Substitutions in an antibody Fv against a histidine kinase/HSP90-like ATPase domain

The target, a histidine kinase/HSP90-like ATPase domain-containing protein from Eubacteriales: MNRMSLTVPASDEWGLVVRTSLGAVGVMANLSLDVIDDLRSAVEEAFDLVTHQERLVEKVTLSCKIEDGLIHIILEAQRAPDAQACDLMDPEVAQLIIGTLVTEVKLEGDQCGIYTVKMSLPTGA

The starting Fv: VH: QVQLQESGPGLVQPSQSLSITCTVSGFSLTDVFIHWVRQSPGKGLEWLGVIYLAGSSAYNAAFISRLSISKDNSKSQVFFKMNSLQTNDTAIYFCVRETDDTNALDYWGQGTLVTVSA VL: DVLMTQTPLSLPVSLGDQASISCRSSQTLQDLSGWIDLEWYLQKPGQSPKLLIYKISKRFSGVPDRFSGSGSGTDFTLKISRVEAADLGVYYCFQGLFEPHTFGGGTKLEIK

Here is the predicted structure of the unmutated complex.
């Protein structure tokens, strides 16, 4: 099983590193340019979603696995341990955008925000 | 073969802490999520929390003030700790696997009974 | 919290009968992206629960095709076309879409 994992600080400049790393994975896996572009766009939206929440996010981890003709991607926010009272956020717009770029997306979150985004799409022929 | 096995104290006095170790085999903890679920006569099955691939955790809000989940990937162990136990925390505690193949609770440990009594 | 209501609580059957178990959720178990997370588990006496069905209707590896899941929205059904002795136990539905994830109260499938 080939799984790549990358952990970065939760800041916008490090989001570039995450997107770039996925581009490299896509080239390594011989994905089409269209699939790579969709993947990078989906991860950009996912990174913004998990880092722009009411709880402090310290790090973000990207995990990728290619298996059985699918690429599986997990973006996981490592949030600071201090809980705060939070208003309910509305992830619907981000979920709709990501959903147009990948085959499946699942958001995991609480009243403070989304802390995990799971995505998958076919690797193509 | 996939296996999960819980090891816990059996008997705990009220107000004490509970520690359970889940030891896994047949897969790597870097590839899975591990959930904790308990089963009691009064409340049935209750989801308690989950630890993700990189070690971030999420908890049922009812338990978040007294529950922590951690793991050691190199030892193939997941650690469950719950503070301030009361008699209504008496239950069978399970560690449970989820993979991104099913996104479901596909393999459960045998469970460990924890009895909280004075 | 999403409430999962199962009916009936007890379902007596004869071997070879068809059985049908209902699960109703207090809100739709499909998000806007189309993700669906409704599962069925069987717990035999003295054992841990075992996964039968995930994503409403997909059978887990090794589960006989006499088990089928169906439903949408808030209403879900597990059917067993010909009950065997190995099928006896307590069935639970589960939603893994919204935190906290929640189980139904269980349906005991029993003889007579």
């Amino acid at each position: 099983m080939n799984r790549m994992s990358l952990t970065v600080p939760a800041s916008d400049e490090w989001g570039l590193v995450v997107r770039t790393s996925l581009g490299a994975v896509g080239v390594m896996a011989n994905l089409s340019l269209d699939v790579i572009d969709d993947l990078r766009s989906a991860v950009e939206e996912a990174f913004d979603l998990v880092t722009h929440q009411e709880r402090l996010v310290e790090k973000v981890t990207l995990s990728c696995k290619i298996e059985d003709g699918l690429i599986h991607i997990i973006l996981e926010a490592q949030r600071a341990p201090d809980a705060q009272a939070c208003d309910l956020m509305d992830p619907e717009v981000a979920q709709l955008i990501i959903g147009t770029l990948v085959t499946e997306v699942k958001l995991e979150g609480d009243q403070c925000g989304i802390y995990t985004v799971k995505m998958s799409l076919p690797t193509g022929a | 073969q996939v296996q999960l096995q819980e090891s816990g104290p059996g008997l705990v006095q009220p107000s004490q802490s509970l520690s359970i170790t889940c030891t896994v085999s047949g897969f790597s903890l870097t590839d899975v999520f591990i959930h904790w679920v308990r089963q009691s006569p009064g409340k049935g099955l209750e989801w308690l929390g989950v630890i993700y691939l990189a070690g971030s955790s999420a908890y049922n809000a009812a338990f978040i003030s007294r529950l922590s989940i951690s793991k050691d990937n190199s030892k193939s162990q997941v650690f469950f700790k719950m503070n301030s136990l009361q008699t209504n925390d008496t239950a069978i505690y399970f560690c449970v696997r989820e993979t991104d193949d099913t996104n479901a609770l596909d393999y459960w440990g045998q469970g460990t009974l924890v009895t909280v009594s004075a | 919290d999403v409430l999962m209501t199962q009916t009936p609580l007890s379902l007596p059957v004869s071997l070879g009968d068809q059985a049908s178990i209902s699960c109703r959720s207090s809100q739709t178990l499909q998000d806007l992206s189309g993700w669906i997370d409704l599962e069925w588990y069987l717990q035999k006496p003295g054992q841990s629960p075992k996964l039968l069905i995930y994503k409403i209707s997909k059978r887990f590896s090794g589960v006989p095709d006499r088990f089928s899941g169906s439903g949408s929205g808030t209403d879900f059904t597990l059917k067993i076309s010909r009950v065997e002795a190995a099928d006896l136990g307590v069935y639970y539905c589960f939603q893994g879409l919204f935190e906290p994830h929640t189980f139904g109260g269980g349906t005991k499938l029993e003889i007579k």

Binder residues carry a VH or VL label and are numbered sequentially along each chain; unlabelled residues belong to the target. All structures and outcomes here come from computation, not experiment.

The site is mostly a face of β-strands, bordered by a helix bearing Gln95. VH CDR-H2 lies against Glu76, Gln78 and Tyr115, while CDR-H1 and CDR-H3 bring acidic side chains to Arg3, Lys65 and Lys118. VL covers the helix and the stretch from Glu104 to Glu108. The starting Fv is the first working design.

1. VH Asp31→Phe replaces a CDR-H1 residue that forms a salt bridge with Arg3 and rests against Met1. Put simply, the substitution is predicted to make the Fv hold the target less tightly. The ring lies against Arg3, but the salt bridge and the Met1 contact are gone. A hydrophobic group is probably a poor exchange for a carboxylate beside this arginine, and VH Asp31 stays.

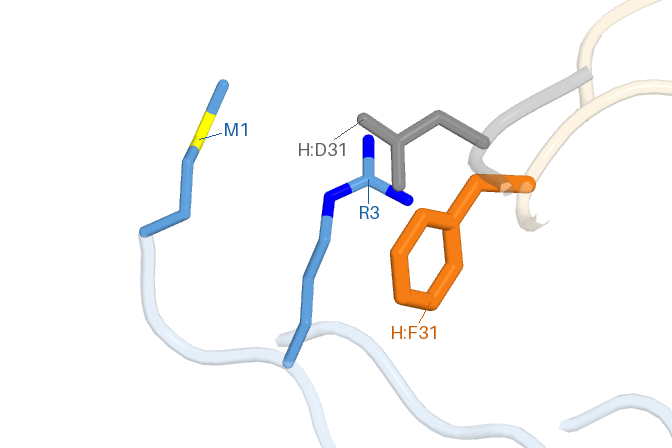
VH Asp31→Phe beside Met1 and Arg3, with the old side chain in gray, the new one in orange and target residues in blue. Here and below, any dashes link polar atoms that lie close in one sampled model; the text goes by what most predictions agree on, which may be fewer bonds.

2. VH Glu98→Gly removes the CDR-H3 side chain that pairs with Lys118. Predicted binding is impaired, and the variant is set aside. Glycine makes no stable contact, and although VH Asn103 picks up hydrogen bonds to Glu108 and Lys118, VH Asp101 loses its salt bridge to Lys65 and VH Asp100 leaves His72. The glutamate likely both answers the lysine's charge and helps position the loop.

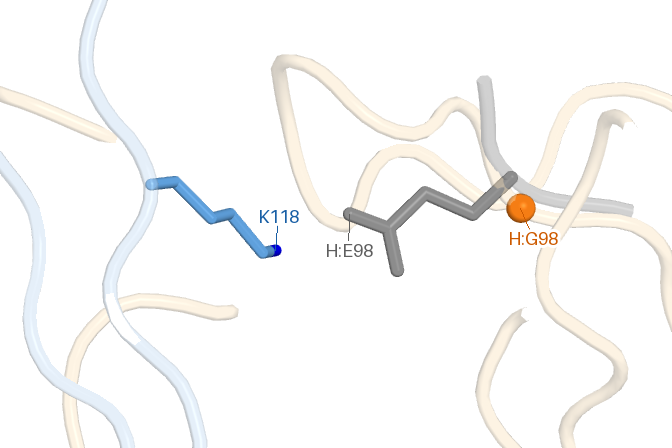
VH Glu98→Gly, shown with Lys118.

3. VH Phe33→Trp/VH Gly55→Leu/VL Asp37→Asn alters a ring that sits against Ile74 and Lys118, a glycine whose backbone hydrogen-bonds to Glu76, and an aspartate paired with Lys106. The variant looks like a far worse binder than the working design in the prediction, and is dropped. No reliable bound arrangement emerges, so there are no new contacts to read. Crowding by the larger VH side chains and loss of the VL charge are both plausible causes, but cannot be separated here.

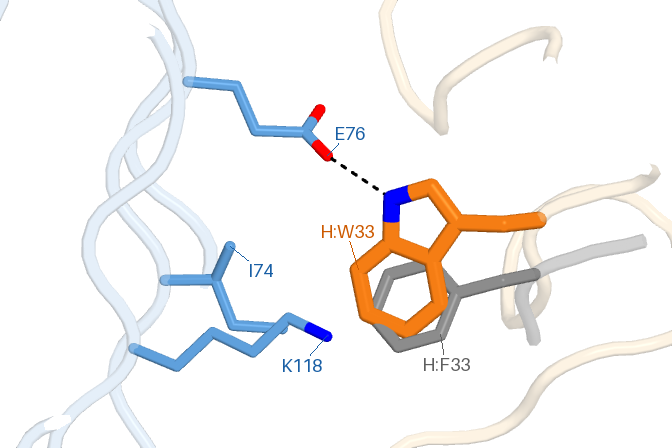
VH Phe33→Trp, shown with Ile74, Glu76 and Lys118.

4. VH Ala58→Met/VL Leu32→Asp/VL Ser33→Asp changes an alanine touching Tyr115, a leucine touching Glu92, and a serine that contacts Gln95 and hydrogen-bonds to the Val105 backbone. The computed grip on the target loosens sharply, and none of these is kept. The Fv cannot be placed on the target with confidence. Methionine may be too long for its space, or the new carboxylates may be repelled near Glu92 and Glu104.

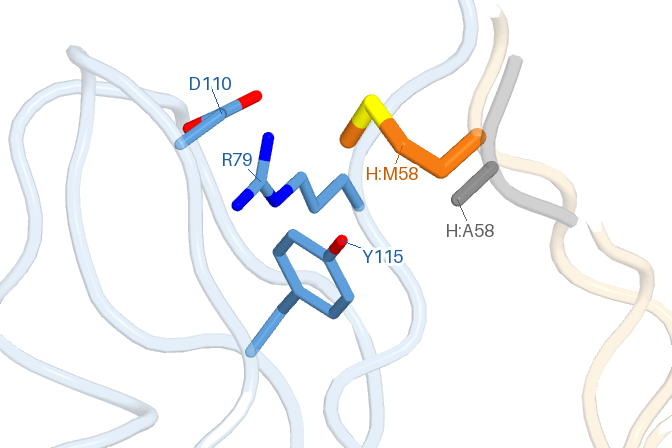
VH Ala58→Met, shown with Arg79, Asp110 and Tyr115.

5. VH Asp31→Glu lengthens the acidic side chain that contacts Met1 and pairs with Arg3. With glutamate installed, the Fv is expected to be an equivalent binder, so the working design is unchanged. Glutamate lies against Arg3 without a salt bridge or a Met1 contact. Phenylalanine lost the same interactions and fared worse, which suggests that negative charge or polarity here matters more than an exact ion pair.

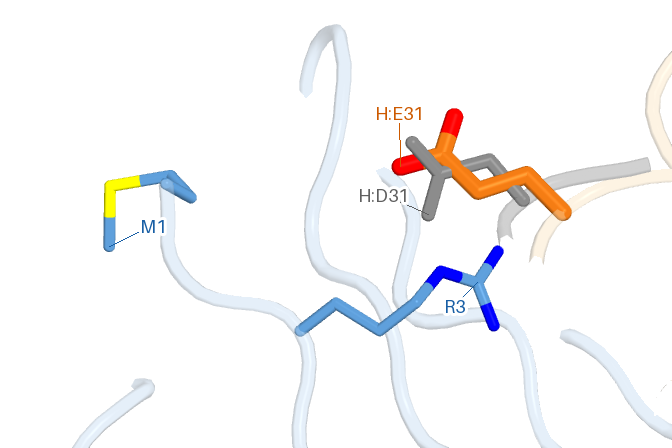
VH Asp31→Glu beside Met1 and Arg3.

6. VH Ser56→Lys replaces a CDR-H2 serine that hydrogen-bonds to Glu76 through both backbone and hydroxyl and also touches Gln78. The substitution is predicted to make the Fv stick much less tightly, and the serine stays. No trustworthy complex is obtained. A lysine near a glutamate might seem attractive, but this turn presses closely around Glu76, and a long side chain probably cannot preserve that short-range hydrogen bonding.

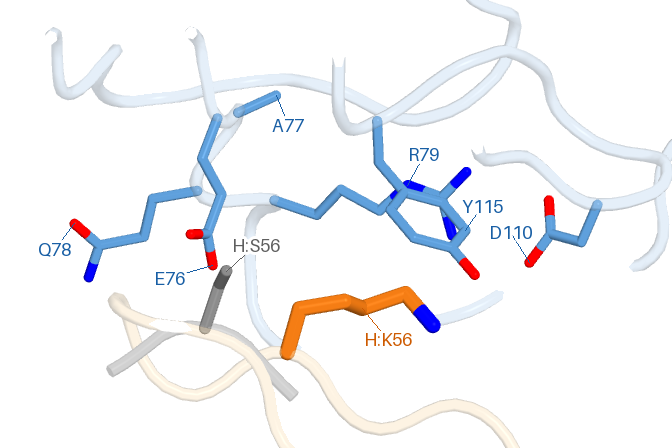
VH Ser56→Lys, shown with Glu76, Ala77, Gln78, Arg79, Asp110 and Tyr115.

7. VL Phe98→His changes a CDR-L3 residue that has no lasting contact with the target. Modelled binding is improved, and this variant becomes the working design. Histidine makes no lasting contact either, so the contacts do not explain the gain. An indirect effect on the loop is possible.

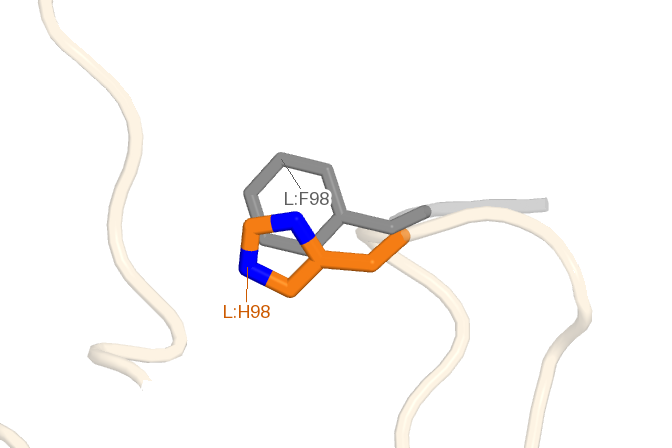
VL Phe98→His, with no target residue near enough to be drawn.

8. VH Tyr52→Arg/VH Ser56→Leu/VL Ser33→Gln replaces a tyrosine lying against Glu76, Glu108, Tyr115 and Thr116 with a hydrogen bond to Glu108, along with the serines that bond to Glu76 and the Val105 backbone. The modelled variant looks like a worse binder than the working design and is not kept. The arginine forms a salt bridge with Glu108 and a hydrogen bond to Thr116, and the glutamine reaches the Gly99 backbone instead. However, the leucine touches only Gln78, the bonds from VH positions 55 and 56 to Glu76 disappear, and VH Asp101 parts from Lys65. Disruption around Glu76 would agree with variant 6, though no substitution is isolated here.

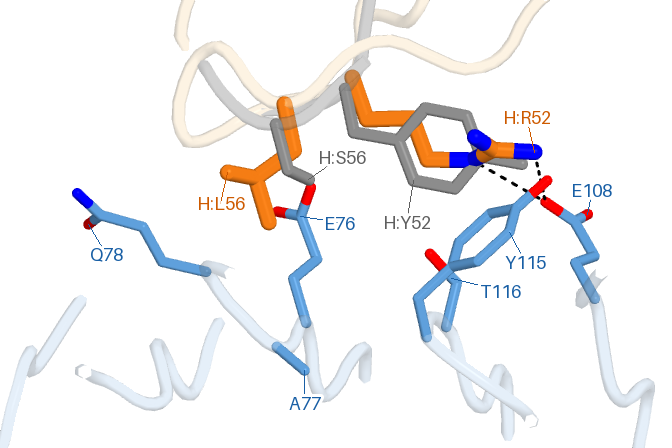
VH Tyr52→Arg/VH Ser56→Leu, shown with Glu76, Ala77, Gln78, Glu108, Tyr115 and Thr116.

9. VL Asp31→Asn neutralizes a CDR-L1 residue that touches and hydrogen-bonds to Gln95. The predicted grip tightens, and the substitution joins VL His98 in the working design. Asparagine hydrogen-bonds to the Val105 backbone, VL Ser33 gains contacts with Gln95 and Val105, and VL Trp35 reaches Lys118, while VL Leu32 leaves Glu92. An amide can donate a hydrogen bond to a backbone carbonyl, as a carboxylate cannot, and this probably seats the loop better.

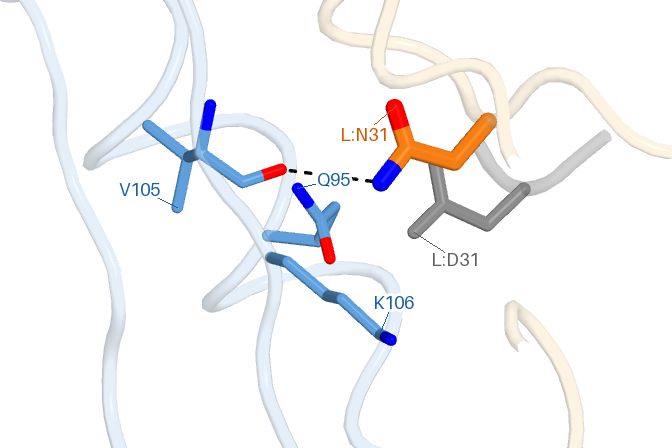
VL Asp31→Asn, shown with Gln95, Val105 and Lys106.

10. VL Leu32→Ser shrinks the neighbouring residue, which now has no persistent target contact. With serine in place, the Fv is expected to be an equivalent binder, and the leucine is retained. Serine touches Leu96 on the helix, but this peripheral contact apparently adds little.

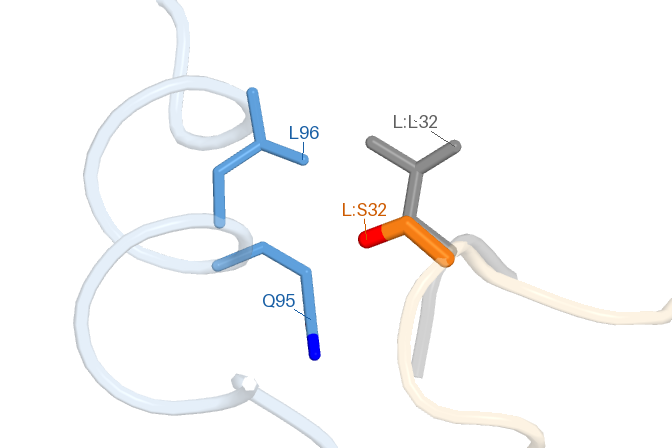
VL Leu32→Ser beside Gln95 and Leu96.

11. VL His101→Tyr enlarges a CDR-L3 residue that only grazes Lys106. In short, the Fv is predicted to stick just as before, and the substitution is not adopted. Tyrosine hydrogen-bonds to Lys106 and Glu108. The cost of taking these charged groups away from water may cancel the benefit of the new bonds.

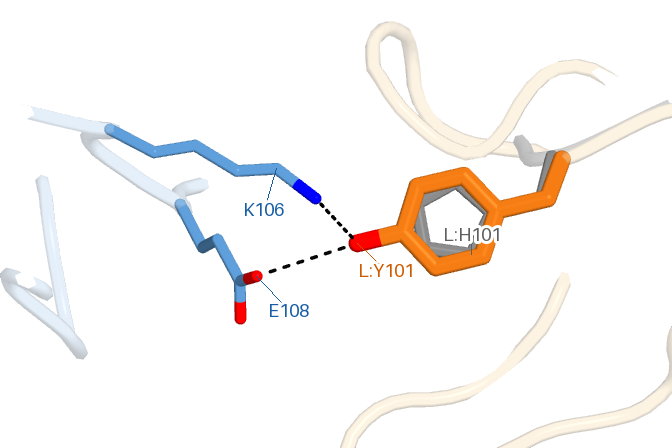
VL His101→Tyr, shown with Lys106 and Glu108.

12. VH Asn103→Asp/VL Ile36→Val/VL Glu99→Ser changes an asparagine that brushes Lys118, an isoleucine with no stable target contact, and a glutamate that hydrogen-bonds to Tyr115 but sits close to the like-charged Glu108. Computed binding is improved, and all three enter the working design. The aspartate forms a salt bridge with Lys118, the serine hydrogen-bonds to the Gly109 backbone, and the valine stays clear of the target. VH Tyr52 shifts its hydrogen bond from Glu108 to the Gly109 backbone, VH Ala58 meets Gly109, and VH Ser56 bonds to the Ala77 backbone. Adding an acid by a lysine and removing one by a glutamate both make electrostatic sense, but the credit belongs to the set.

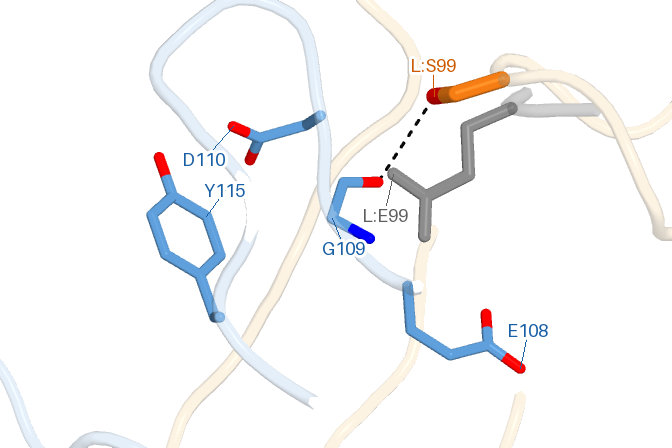
VL Glu99→Ser, shown with Glu108, Gly109, Asp110 and Tyr115.

13. VH Asp103→Asn/VL Asn31→Asp/VL Ser99→Glu restores starting residues at positions that now engage Lys118, Gln95 and the Val105 backbone, and the Gly109 backbone, respectively. The variant looks like a worse binder in the prediction, so the working design stands. VH position 103 loses its salt bridge, VL Asp31 holds Gln95 but not Val105, and VL Glu99 again sits near Glu108. VH Tyr52 and VH Ala58 also leave Gly109, and a regained salt bridge from VL Lys55 to Glu104 does not appear to compensate. Since VL Val36 and VL His98 remain, the result supports the collective value of the three residues taken out.

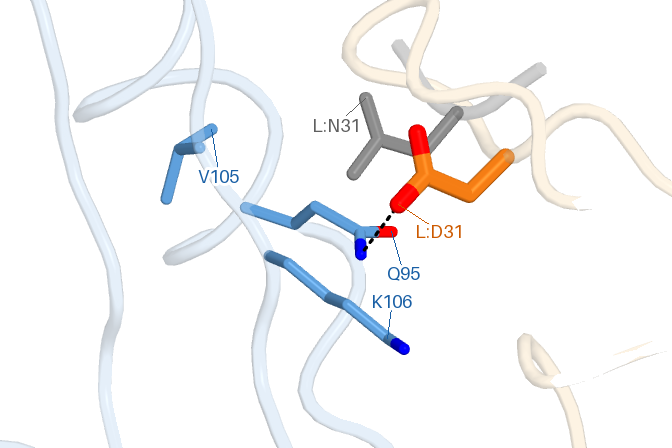
VL Asn31→Asp, shown with Gln95, Val105 and Lys106.

14. VL Asp37→Arg reverses the charge of the CDR-L1 residue paired with Lys106. The modelled grip loosens greatly, and the aspartate stays. Arginine finds no stable partner, and across the interface VH Tyr52 loses its bond to Gly109 and VH Ala54 its packing against Glu76 and Gln78. A bulky cation facing a lysine probably unsettles the whole fit. Variant 3 also removed this acid and fared much worse, consistent with a need for negative charge here.

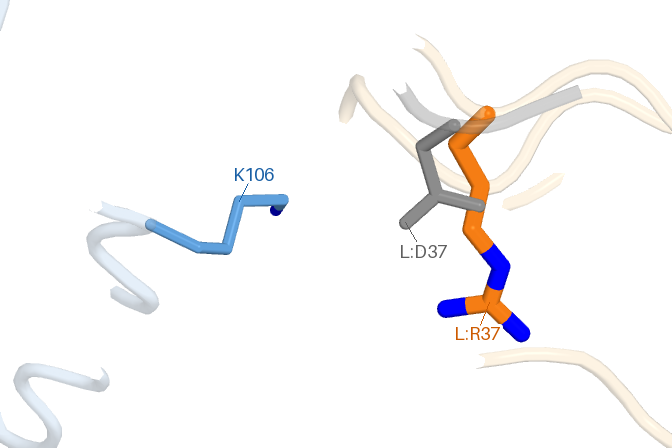
VL Asp37→Arg, shown with Lys106.

15. VH Ser57→Glu changes a CDR-H2 residue whose backbone hydrogen-bonds to Arg79. With glutamate installed, the Fv is expected to be an inferior binder, and the serine is kept. Glutamate only skims Arg79 and Tyr115, forming no salt bridge, and the backbone bond is lost. VH Tyr52 and VH Ala58 leave Gly109, and the latter also leaves Asp110. The larger, charged side chain seems to displace a segment that binds through close approach.

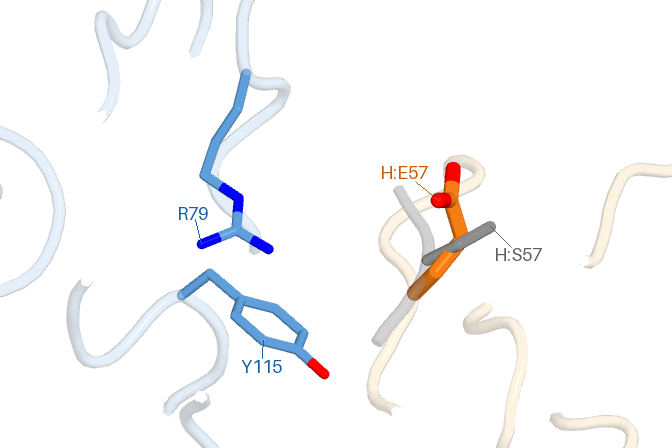
VH Ser57→Glu beside Arg79 and Tyr115.

The best design overall is variant 12, which carries VH Asn103→Asp/VL Asp31→Asn/VL Ile36→Val/VL Phe98→His/VL Glu99→Ser. It is predicted to bind far better than the starting Fv, with a confidently modelled interface.

Its sequence: VH: QVQLQESGPGLVQPSQSLSITCTVSGFSLTDVFIHWVRQSPGKGLEWLGVIYLAGSSAYNAAFISRLSISKDNSKSQVFFKMNSLQTNDTAIYFCVRETDDTDALDYWGQGTLVTVSA VL: DVLMTQTPLSLPVSLGDQASISCRSSQTLQNLSGWVDLEWYLQKPGQSPKLLIYKISKRFSGVPDRFSGSGSGTDFTLKISRVEAADLGVYYCFQGLHSPHTFGGGTKLEIK

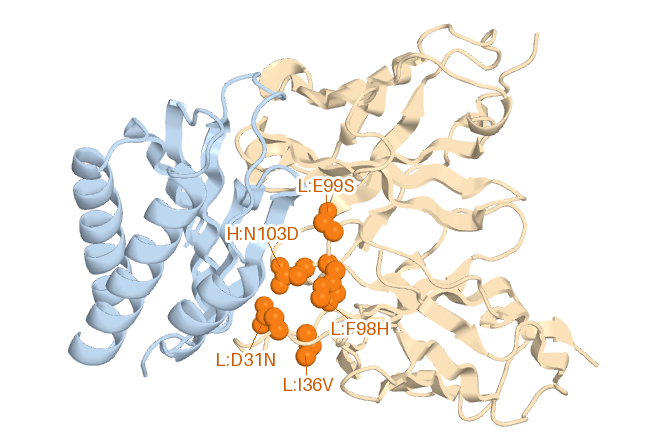
The whole final complex, with the target in pale blue, the Fv in pale orange and side chains that differ from the start as orange spheres.

The predictions favor a binder that meets the target's basic residues with acids: VH Asp31 (or glutamate) near Arg3, VH Glu98 and VH Asp103 at Lys118, and VL Asp37 at Lys106. VH Asp100 and VH Asp101 pair with Lys65, though neither was varied. The predictions also favor small residues from VH Ala54 to VH Ala58, letting CDR-H2 hydrogen-bond closely along Glu76 to Arg79. Aromatic VH Phe33, VH Tyr52 and VL Trp35 supply packing, although none was tested alone. Near the Val105 and Gly109 backbones, neutral hydrogen-bond donors are preferred, namely VL Asn31 and, as part of a combination, VL Ser99. VL His98 is favored for reasons the contacts do not reveal. The models argue against long side chains in the CDR-H2 turn, a positive charge facing Lys106 and, less directly, an acid at VL position 99 beside Glu108. An added contact, as at VL positions 32 and 101, need not improve predicted binding.